Biochemist: The target is an exported protein from Alphaproteobacteria, possibly just one domain of it: MQVRKAAPALPEKEVVLAITGKAHDISQDVEVIQSALAGEHAGIAAYRIAGGSGLLVPDTLKVALLFKSHHEGHRDALAKLIGNIGATPVAPKSDDDYVSQLKLGALKSQADVLSLATTLERGAASGYISQISSIRDSGLSQLFAQISADEMMHWTTLNGVIGGSLPAEPFQFG

The starting minibinder is: SKDDKKADELFEKLIAQSNELNSLFNKTGDKDLLFYYEYGVMNADGDYTLYKITKDKKYIKKLEKLSKELQKIIEETKAKQ

Predicted structure:
Amino acid sequence: MQVRKAAPALPEKEVVLAITGKAHDISQDVEVIQSALAGEHAGIAAYRIAGGSGLLVPDTLKVALLFKSHHEGHRDALAKLIGNIGATPVAPKSDDDYVSQLKLGALKSQADVLSLATTLERGAASGYISQISSIRDSGLSQLFAQISADEMMHWTTLNGVIGGSLPAEPFQFG
Amino acid sequence: SKDDKKADELFEKLIAQSNELNSLFNKTGDKDLLFYYEYGVMNADGDYTLYKITKDKKYIKKLEKLSKELQKIIEETKAKQ
């Protein structure tokens, strides 16, 4: 077992049960899970490349490393679910693609890196929330809610550091 | 190119320096050394990746600065042993 907390490799239904407390068939939700995994790959690349560009002071880098580690956990859980149902987890894009698409070479300051991360975390949180209504498996819905909560904690922390305002109205995510 | 070779050499040196910090962490339990290991690996990877893709020499300067910073920490730690 290579997971930081104990969990052996298990059949698909036992993995879903261990995460959600229910044994469900997630095969009809594969496209939603793959889309989420692609998003996690992009977030990990952004933290790795942009966070590793020498623009973050040490205390902020510690936060970035923590948030990156959470996305790595999300990636691993999503990839494992996809693999357990016999599908191939989507691979990350090339670093060239991420640098070009996210304009990582144009970042000049800590504020630039944090603004990018804040934007990506908000998009991730909203993406997870918006997909819950299309998920057929209730255990997977709960997992998406847990991941969205992580993303909201990330967004709130980063938005606060850059002096961003909170939404004035409810229901702004999703 | 000459800049490509320099970036490659700096990256390999930075990984070696970061690994030395990790070894010192394993011997001492000093969590500051674990942080500098992670800091070294992450910034070496990010700056090197950005150099290879953009060819902007500022990333070579960042790699050089990082190497000097890590070496200072390594030497200060060894002086305390």

Structural biologist: All structures and binding changes here are computed predictions, unconfirmed by measurement.

Biochemist: Is a variant with tryptophan in place of the binder's Thr49 and aspartate in place of Ile53 an improvement over the starting baseline?

Structural biologist: No, it's predicted to be a large step backward, with no reliable pose. In the binder's second helix, Thr49 meets the target's Ile49 and Asp95, while Ile53 meets its Asp95, Asp96 and Val99. Tryptophan may crowd the site, and aspartate may repel those acids.

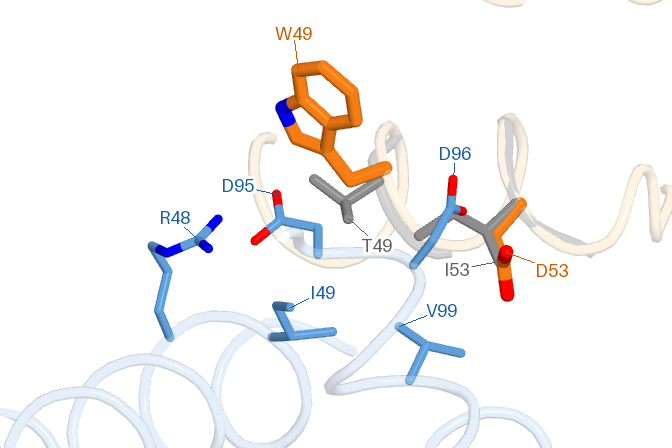
Tryptophan 49 and aspartate 53 overlaid on the baseline pose near target Ile49, Asp95 and Asp96, with old side chains gray, new ones orange and target residues blue. Dashes in these pictures mark polar contacts in a single prediction; the text follows the consensus of the predictions, so the two can differ.

Biochemist: Does binding survive lysine in place of Leu34, isoleucine in place of Met42 and glutamine in place of Tyr59?

Structural biologist: Yes, it's predicted to improve, making this the baseline. Isoleucine keeps methionine's contacts with target Leu61 and Leu65, trading Gly51 and Gly52 for Arg48. Position 34 makes no lasting contact, and 59 loses only a glancing one. A stiffer hydrophobic side chain may suit those leucines, but the mutations share the credit.

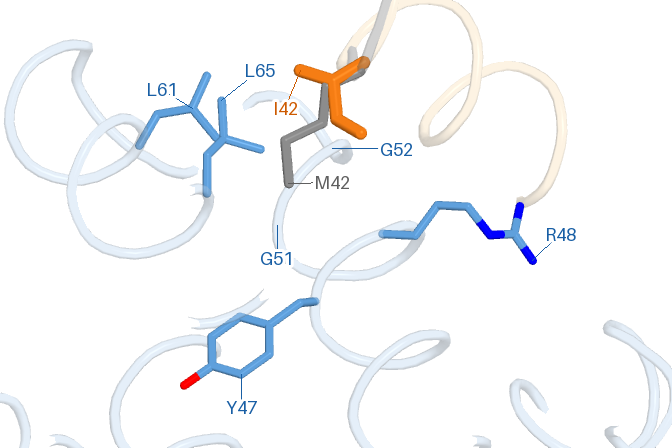
Isoleucine in place of Met42, with target Arg48, Leu61 and Leu65.

Biochemist: Do leucine in place of Tyr39, lysine in place of Leu50 and leucine in place of Ile53 strengthen or weaken binding?

Structural biologist: They're predicted to weaken it greatly, leaving placement uncertain. Leu50 nestles among target Ile49, Ser53, Val99 and Leu104, a largely hydrophobic patch where a charge is probably costly.

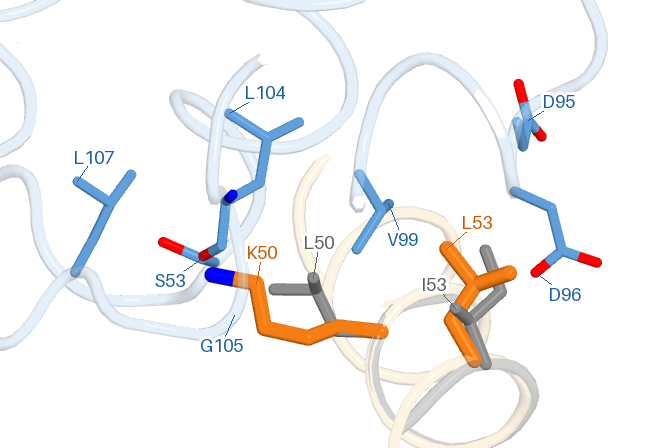
Lysine 50 and leucine 53 overlaid on the baseline pose near target Val99 and Leu104.

Biochemist: Is aspartate in place of Asn43, with phenylalanine in place of Leu50, an improvement?

Structural biologist: No, it's a large predicted setback, without a dependable pose. Asn43 hydrogen-bonds to the backbone of target Gly54, and aspartate lacks its donor group. Phenylalanine is hydrophobic but may be too bulky.

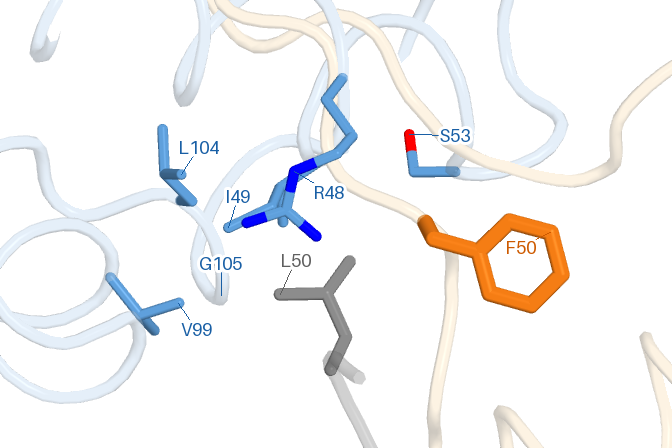
Phenylalanine in place of Leu50, overlaid on the baseline pose near target Ile49, Val99 and Leu104.

Biochemist: Does binding survive leucine in place of Lys34 and isoleucine in place of Thr49?

Structural biologist: No, it weakens sharply in the prediction. Position 34 stays off the interface, and isoleucine retains threonine's contacts with target Ile49 and Asp95. However, the binder's Asp45 loses its salt bridge to target Arg48, which may contribute.

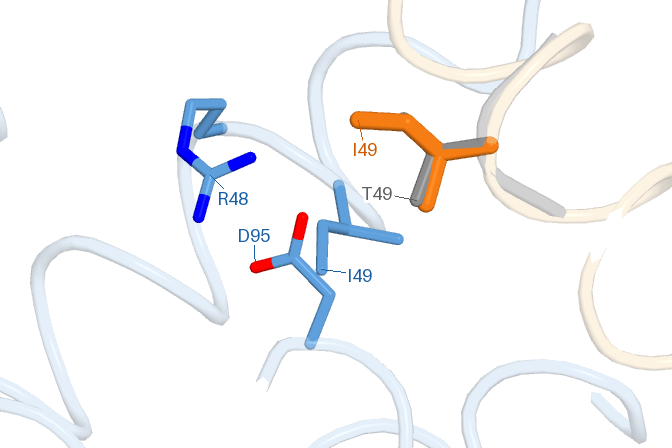
Isoleucine in place of Thr49, with target Arg48, Ile49 and Asp95.

Biochemist: Which way does binding move with tyrosine in place of Phe25 and asparagine in place of Asp47?

Structural biologist: It's predicted to strengthen, and both mutations join the baseline. Position 25, in the first helix, has no persistent target contact. Asparagine keeps aspartate's backbone hydrogen bond to target Gly52 and its contact with Ser53. Removing a charge might help, but the contacts don't explain the gain.

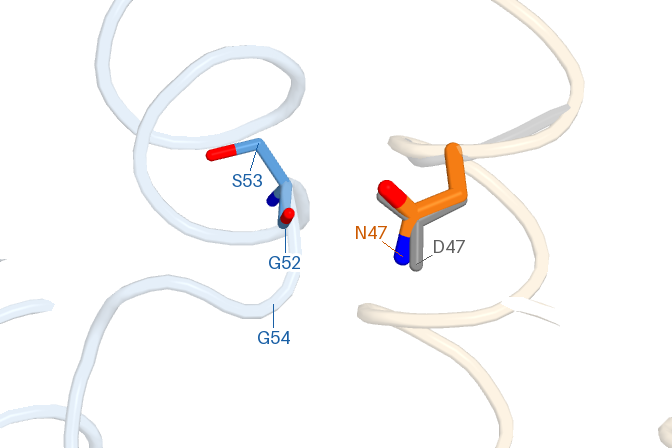
Asparagine in place of Asp47, beside target Gly52, Ser53 and Gly54.

Biochemist: Does serine in place of Asn43, with isoleucine in place of Leu50, beat that baseline?

Structural biologist: No, it's predicted to be far worse, with no trustworthy pose. Serine may be too short to reach the backbone of target Gly54, and isoleucine, branching nearer the main chain, may fit leucine's site poorly.

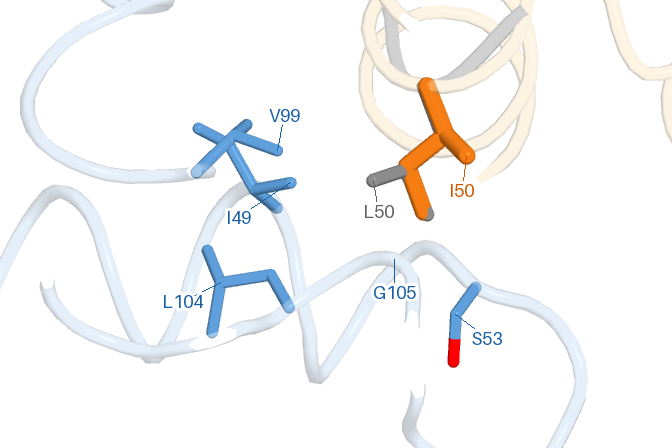
Isoleucine in place of Leu50, with target Ile49, Val99 and Leu104.

Biochemist: Does binding stay intact with methionine in place of Ile42 and aspartate in place of Asn47?

Structural biologist: No, it's expected to weaken. Methionine regains target Gly51 and Gly52 but loses Arg48, while contacts at 47 are unchanged. This double reversion suggests that at least one of the two positions contributes to the earlier gains.

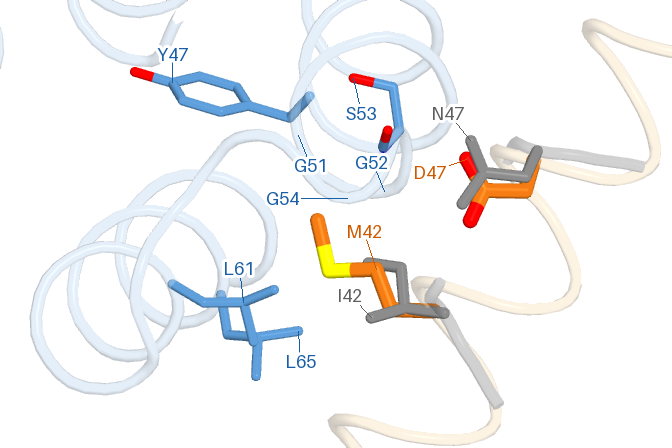
Methionine 42 and aspartate 47, with target Gly52, Ser53, Leu61 and Leu65.

Biochemist: Do tyrosine in place of Asn47 and asparagine in place of Ile53 help or hurt?

Structural biologist: They're predicted to weaken binding. Tyrosine lies against target Ser53 and Gly54, but the backbone bond to Gly52 disappears, as does Asn43's bond to Gly54. Asparagine 53 keeps target Val99, loses Asp95 and hydrogen-bonds to Asp96, apparently too little compensation.

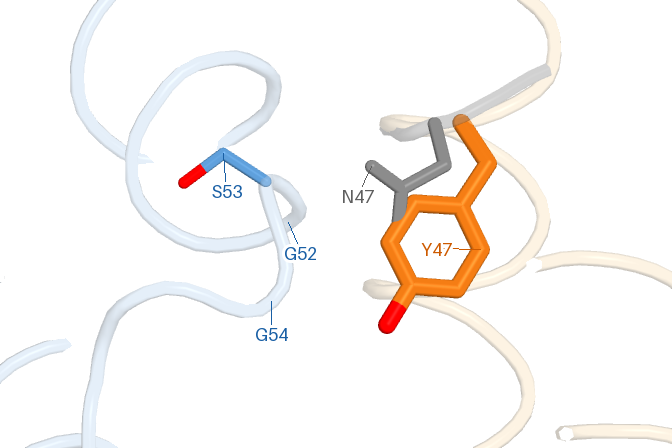
Tyrosine in place of Asn47, beside target Gly52, Ser53 and Gly54.

Biochemist: Is a variant with arginine in place of Asn47, phenylalanine in place of Leu50 and methionine in place of Lys58 an improvement?

Structural biologist: No, it's a major predicted decline, and the pose is unresolved. Phenylalanine at 50 again accompanies a loss, consistent with crowding. But methionine also cannot make Lys58's hydrogen bond to the backbone of target Gly105, and arginine adds bulk and charge.

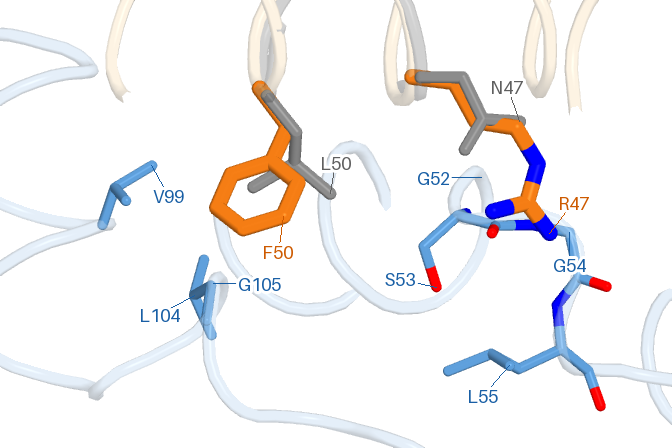
Arginine 47 and phenylalanine 50 overlaid on the baseline pose near target Ser53, Val99 and Leu104.

Biochemist: Does binding survive methionine in place of Phe35, alanine in place of Gly46 and aspartate in place of Asn47?

Structural biologist: No, predicted binding drops steeply, with no convincing pose. Phe35's ring rests against target Pro58 and Lys62, which methionine may cover less well. Gly46 skims target Arg48, Ile49 and Gly52, so even a methyl group might intrude.

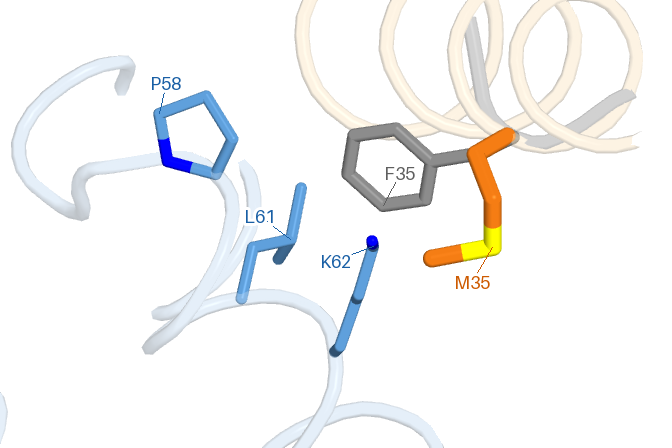
Methionine in place of Phe35, overlaid on the baseline pose near target Pro58, Leu61 and Lys62.

Biochemist: Do leucine in place of Tyr39 and asparagine in place of the binder's Lys62 strengthen or weaken binding?

Structural biologist: Neither; predicted binding stays about the same, and the baseline stands. Leucine keeps tyrosine's contact with target Leu61. Asparagine only brushes target Ser53, losing lysine's hydrogen bond to its backbone, and the bonds from Asn43 and Asn47 also go. The contacts don't explain why this costs so little.

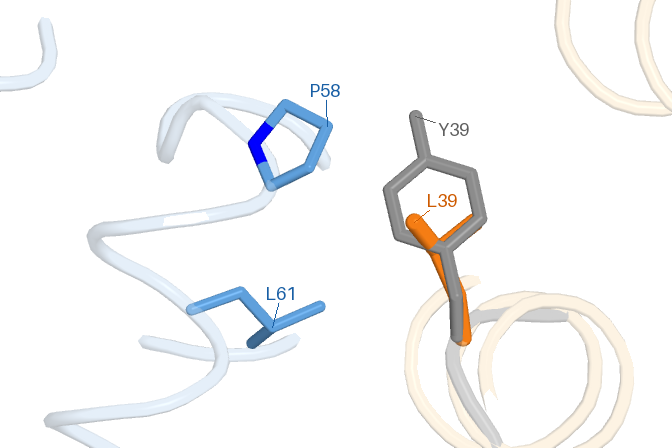
Leucine in place of Tyr39, with target Pro58 and Leu61.

Biochemist: Is lysine in place of Ile42, with serine in place of Asp45, any better?

Structural biologist: No, it's predicted to be much worse, and no credible pose emerges. Lysine would put a charge by target Leu61 and Leu65 and near the positive Arg48, while serine cannot form Asp45's salt bridge to that arginine.

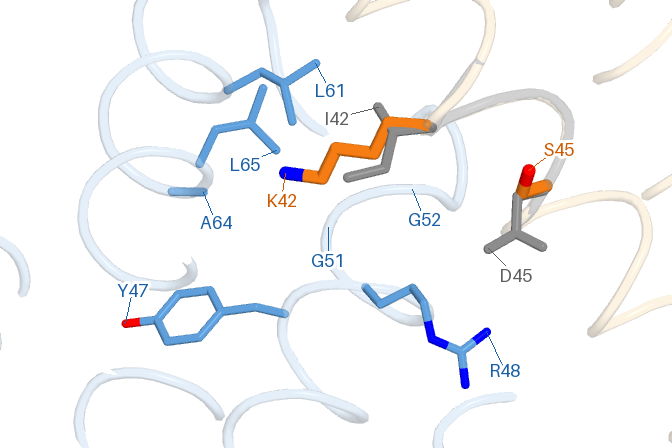
Lysine 42 and serine 45 overlaid on the baseline pose near target Arg48, Leu61 and Leu65.

Biochemist: Does binding withstand valine in place of Phe35 and leucine in place of Ile42?

Structural biologist: No, it's predicted to weaken greatly. Leucine keeps isoleucine's contacts and adds target Gly51 and Gly52. Valine, however, loses target Pro58 and only grazes Lys62, making the missing ring the likelier cause.

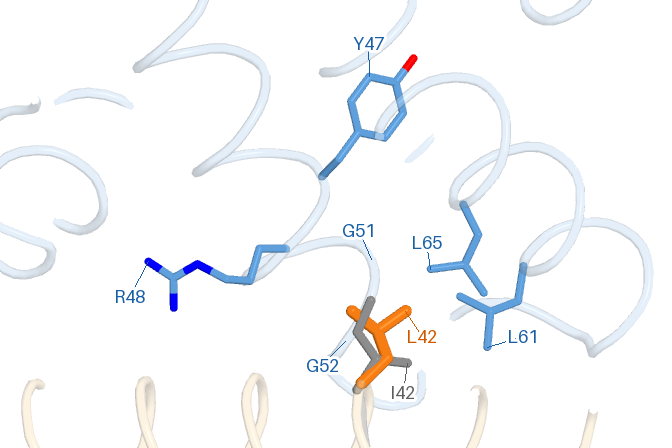
Leucine in place of Ile42, with target Gly51, Gly52, Leu61 and Leu65.

Biochemist: Do lysine in place of Tyr39 and leucine in place of Asn47 strengthen or weaken binding?

Structural biologist: They're predicted to strengthen it, and both are carried forward. Lysine still touches target Leu61, presumably through its hydrocarbon stem. Leucine keeps the backbone bond to target Gly52 and the contact with Ser53. Phe35 gains target Leu61 and Asp45 nestles against Arg48, perhaps offsetting Asn43's lost hydrogen bond.

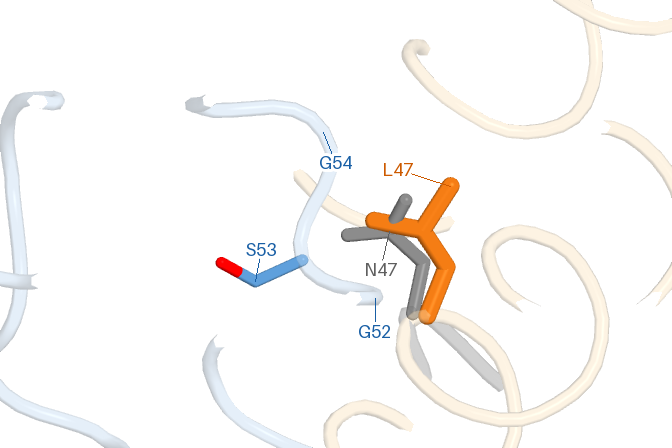
Leucine in place of Asn47, beside target Gly52, Ser53 and Gly54.

Biochemist: Is valine in place of Tyr37, with threonine in place of Gly46, an improvement?

Structural biologist: No, it's a large predicted step backward, with placement in doubt. Tyr37 only lightly touches target Lys5. Both variants adding a side chain at 46 fare badly, suggesting little room against the target helix, though neither isolates that mutation.

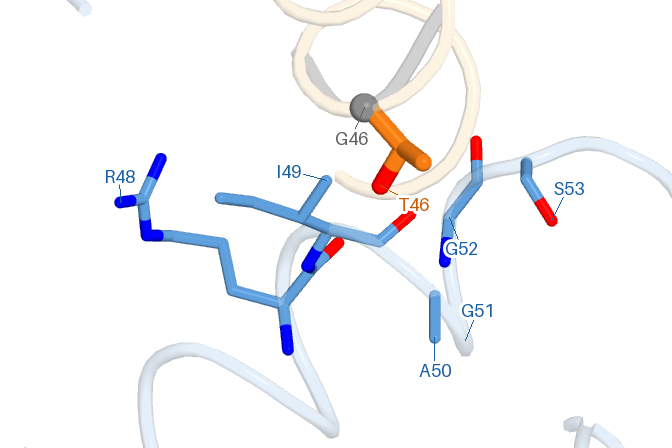
Threonine in place of Gly46, overlaid on the baseline pose near target Arg48, Ile49 and Gly52.

Biochemist: Does binding survive methionine in place of Glu38 and lysine in place of Ile53?

Structural biologist: No, it weakens severely in the prediction. Methionine contacts target Leu65 more fully than glutamate does, but the pose shifts and Ile42 loses target Leu61. Lysine keeps target Asp96 and Val99 yet loses Asp95 and forms no salt bridge, so opposite charges alone seem insufficient.

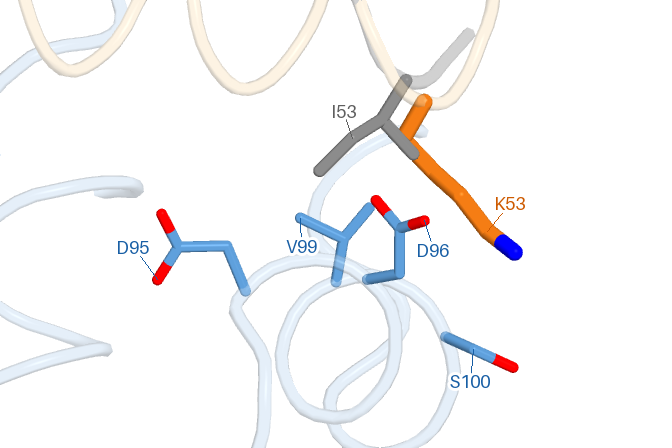
Lysine in place of Ile53, with target Asp95, Asp96 and Val99.

Biochemist: Do tryptophan in place of Leu50 and glutamate in place of Ile53 raise or lower affinity?

Structural biologist: They're predicted to lower it greatly, leaving no reliable pose. Tryptophan probably overfills leucine's site, and glutamate would face the target's two aspartates.

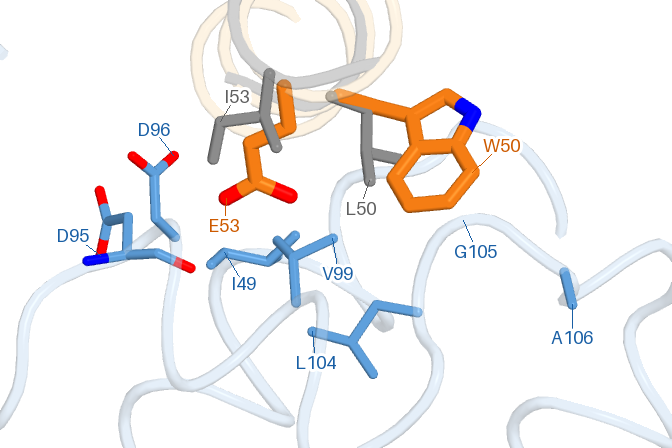
Tryptophan 50 and glutamate 53 overlaid on the baseline pose near target Asp95, Asp96, Val99 and Leu104.

Biochemist: Which design comes out best?

Structural biologist: The one carrying Tyr25, Lys34, Lys39, Ile42, Leu47 and Gln59, predicted to bind far better than the start, with a confidently modelled interface: SKDDKKADELFEKLIAQSNELNSLYNKTGDKDLKFYYEKGVINADGLYTLYKITKDKKQIKKLEKLSKELQKIIEETKAKQ

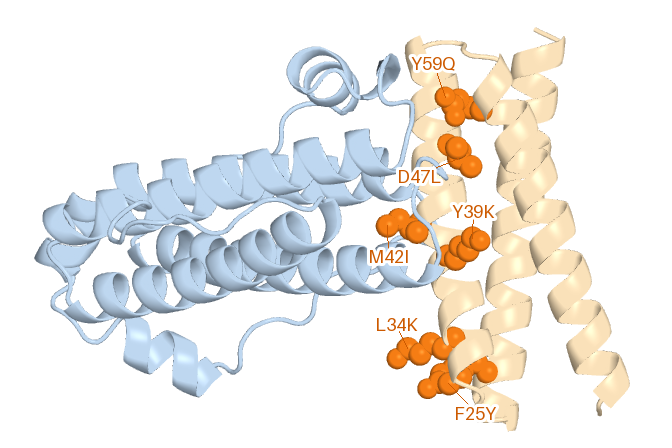
The final complex, with the target pale blue, the binder pale orange and mutated side chains as orange spheres.

Biochemist: So what does this target want from a binder?

Structural biologist: The predictions favor a closely fitted second helix with hydrophobic anchors: Phe35 against target Pro58, Leu61 and Lys62; Ile42 against its Leu61 and Leu65; Leu50 among its Ile49, Val99 and Leu104; and Ile53 by its Val99. They also favor Asp45 paired with target Arg48, Asn43 beside its Gly52, tiny Gly46 and modest Thr49. At 47, leucine or asparagine preserving the backbone bond to target Gly52 does well, while 39 accepts varied side chains that reach target Leu61.

Since mutations come in groups, the cautions are inferences: avoid charge at 42, 50 and 53, extra bulk at 46, 49 and 50, and losing the ring at 35.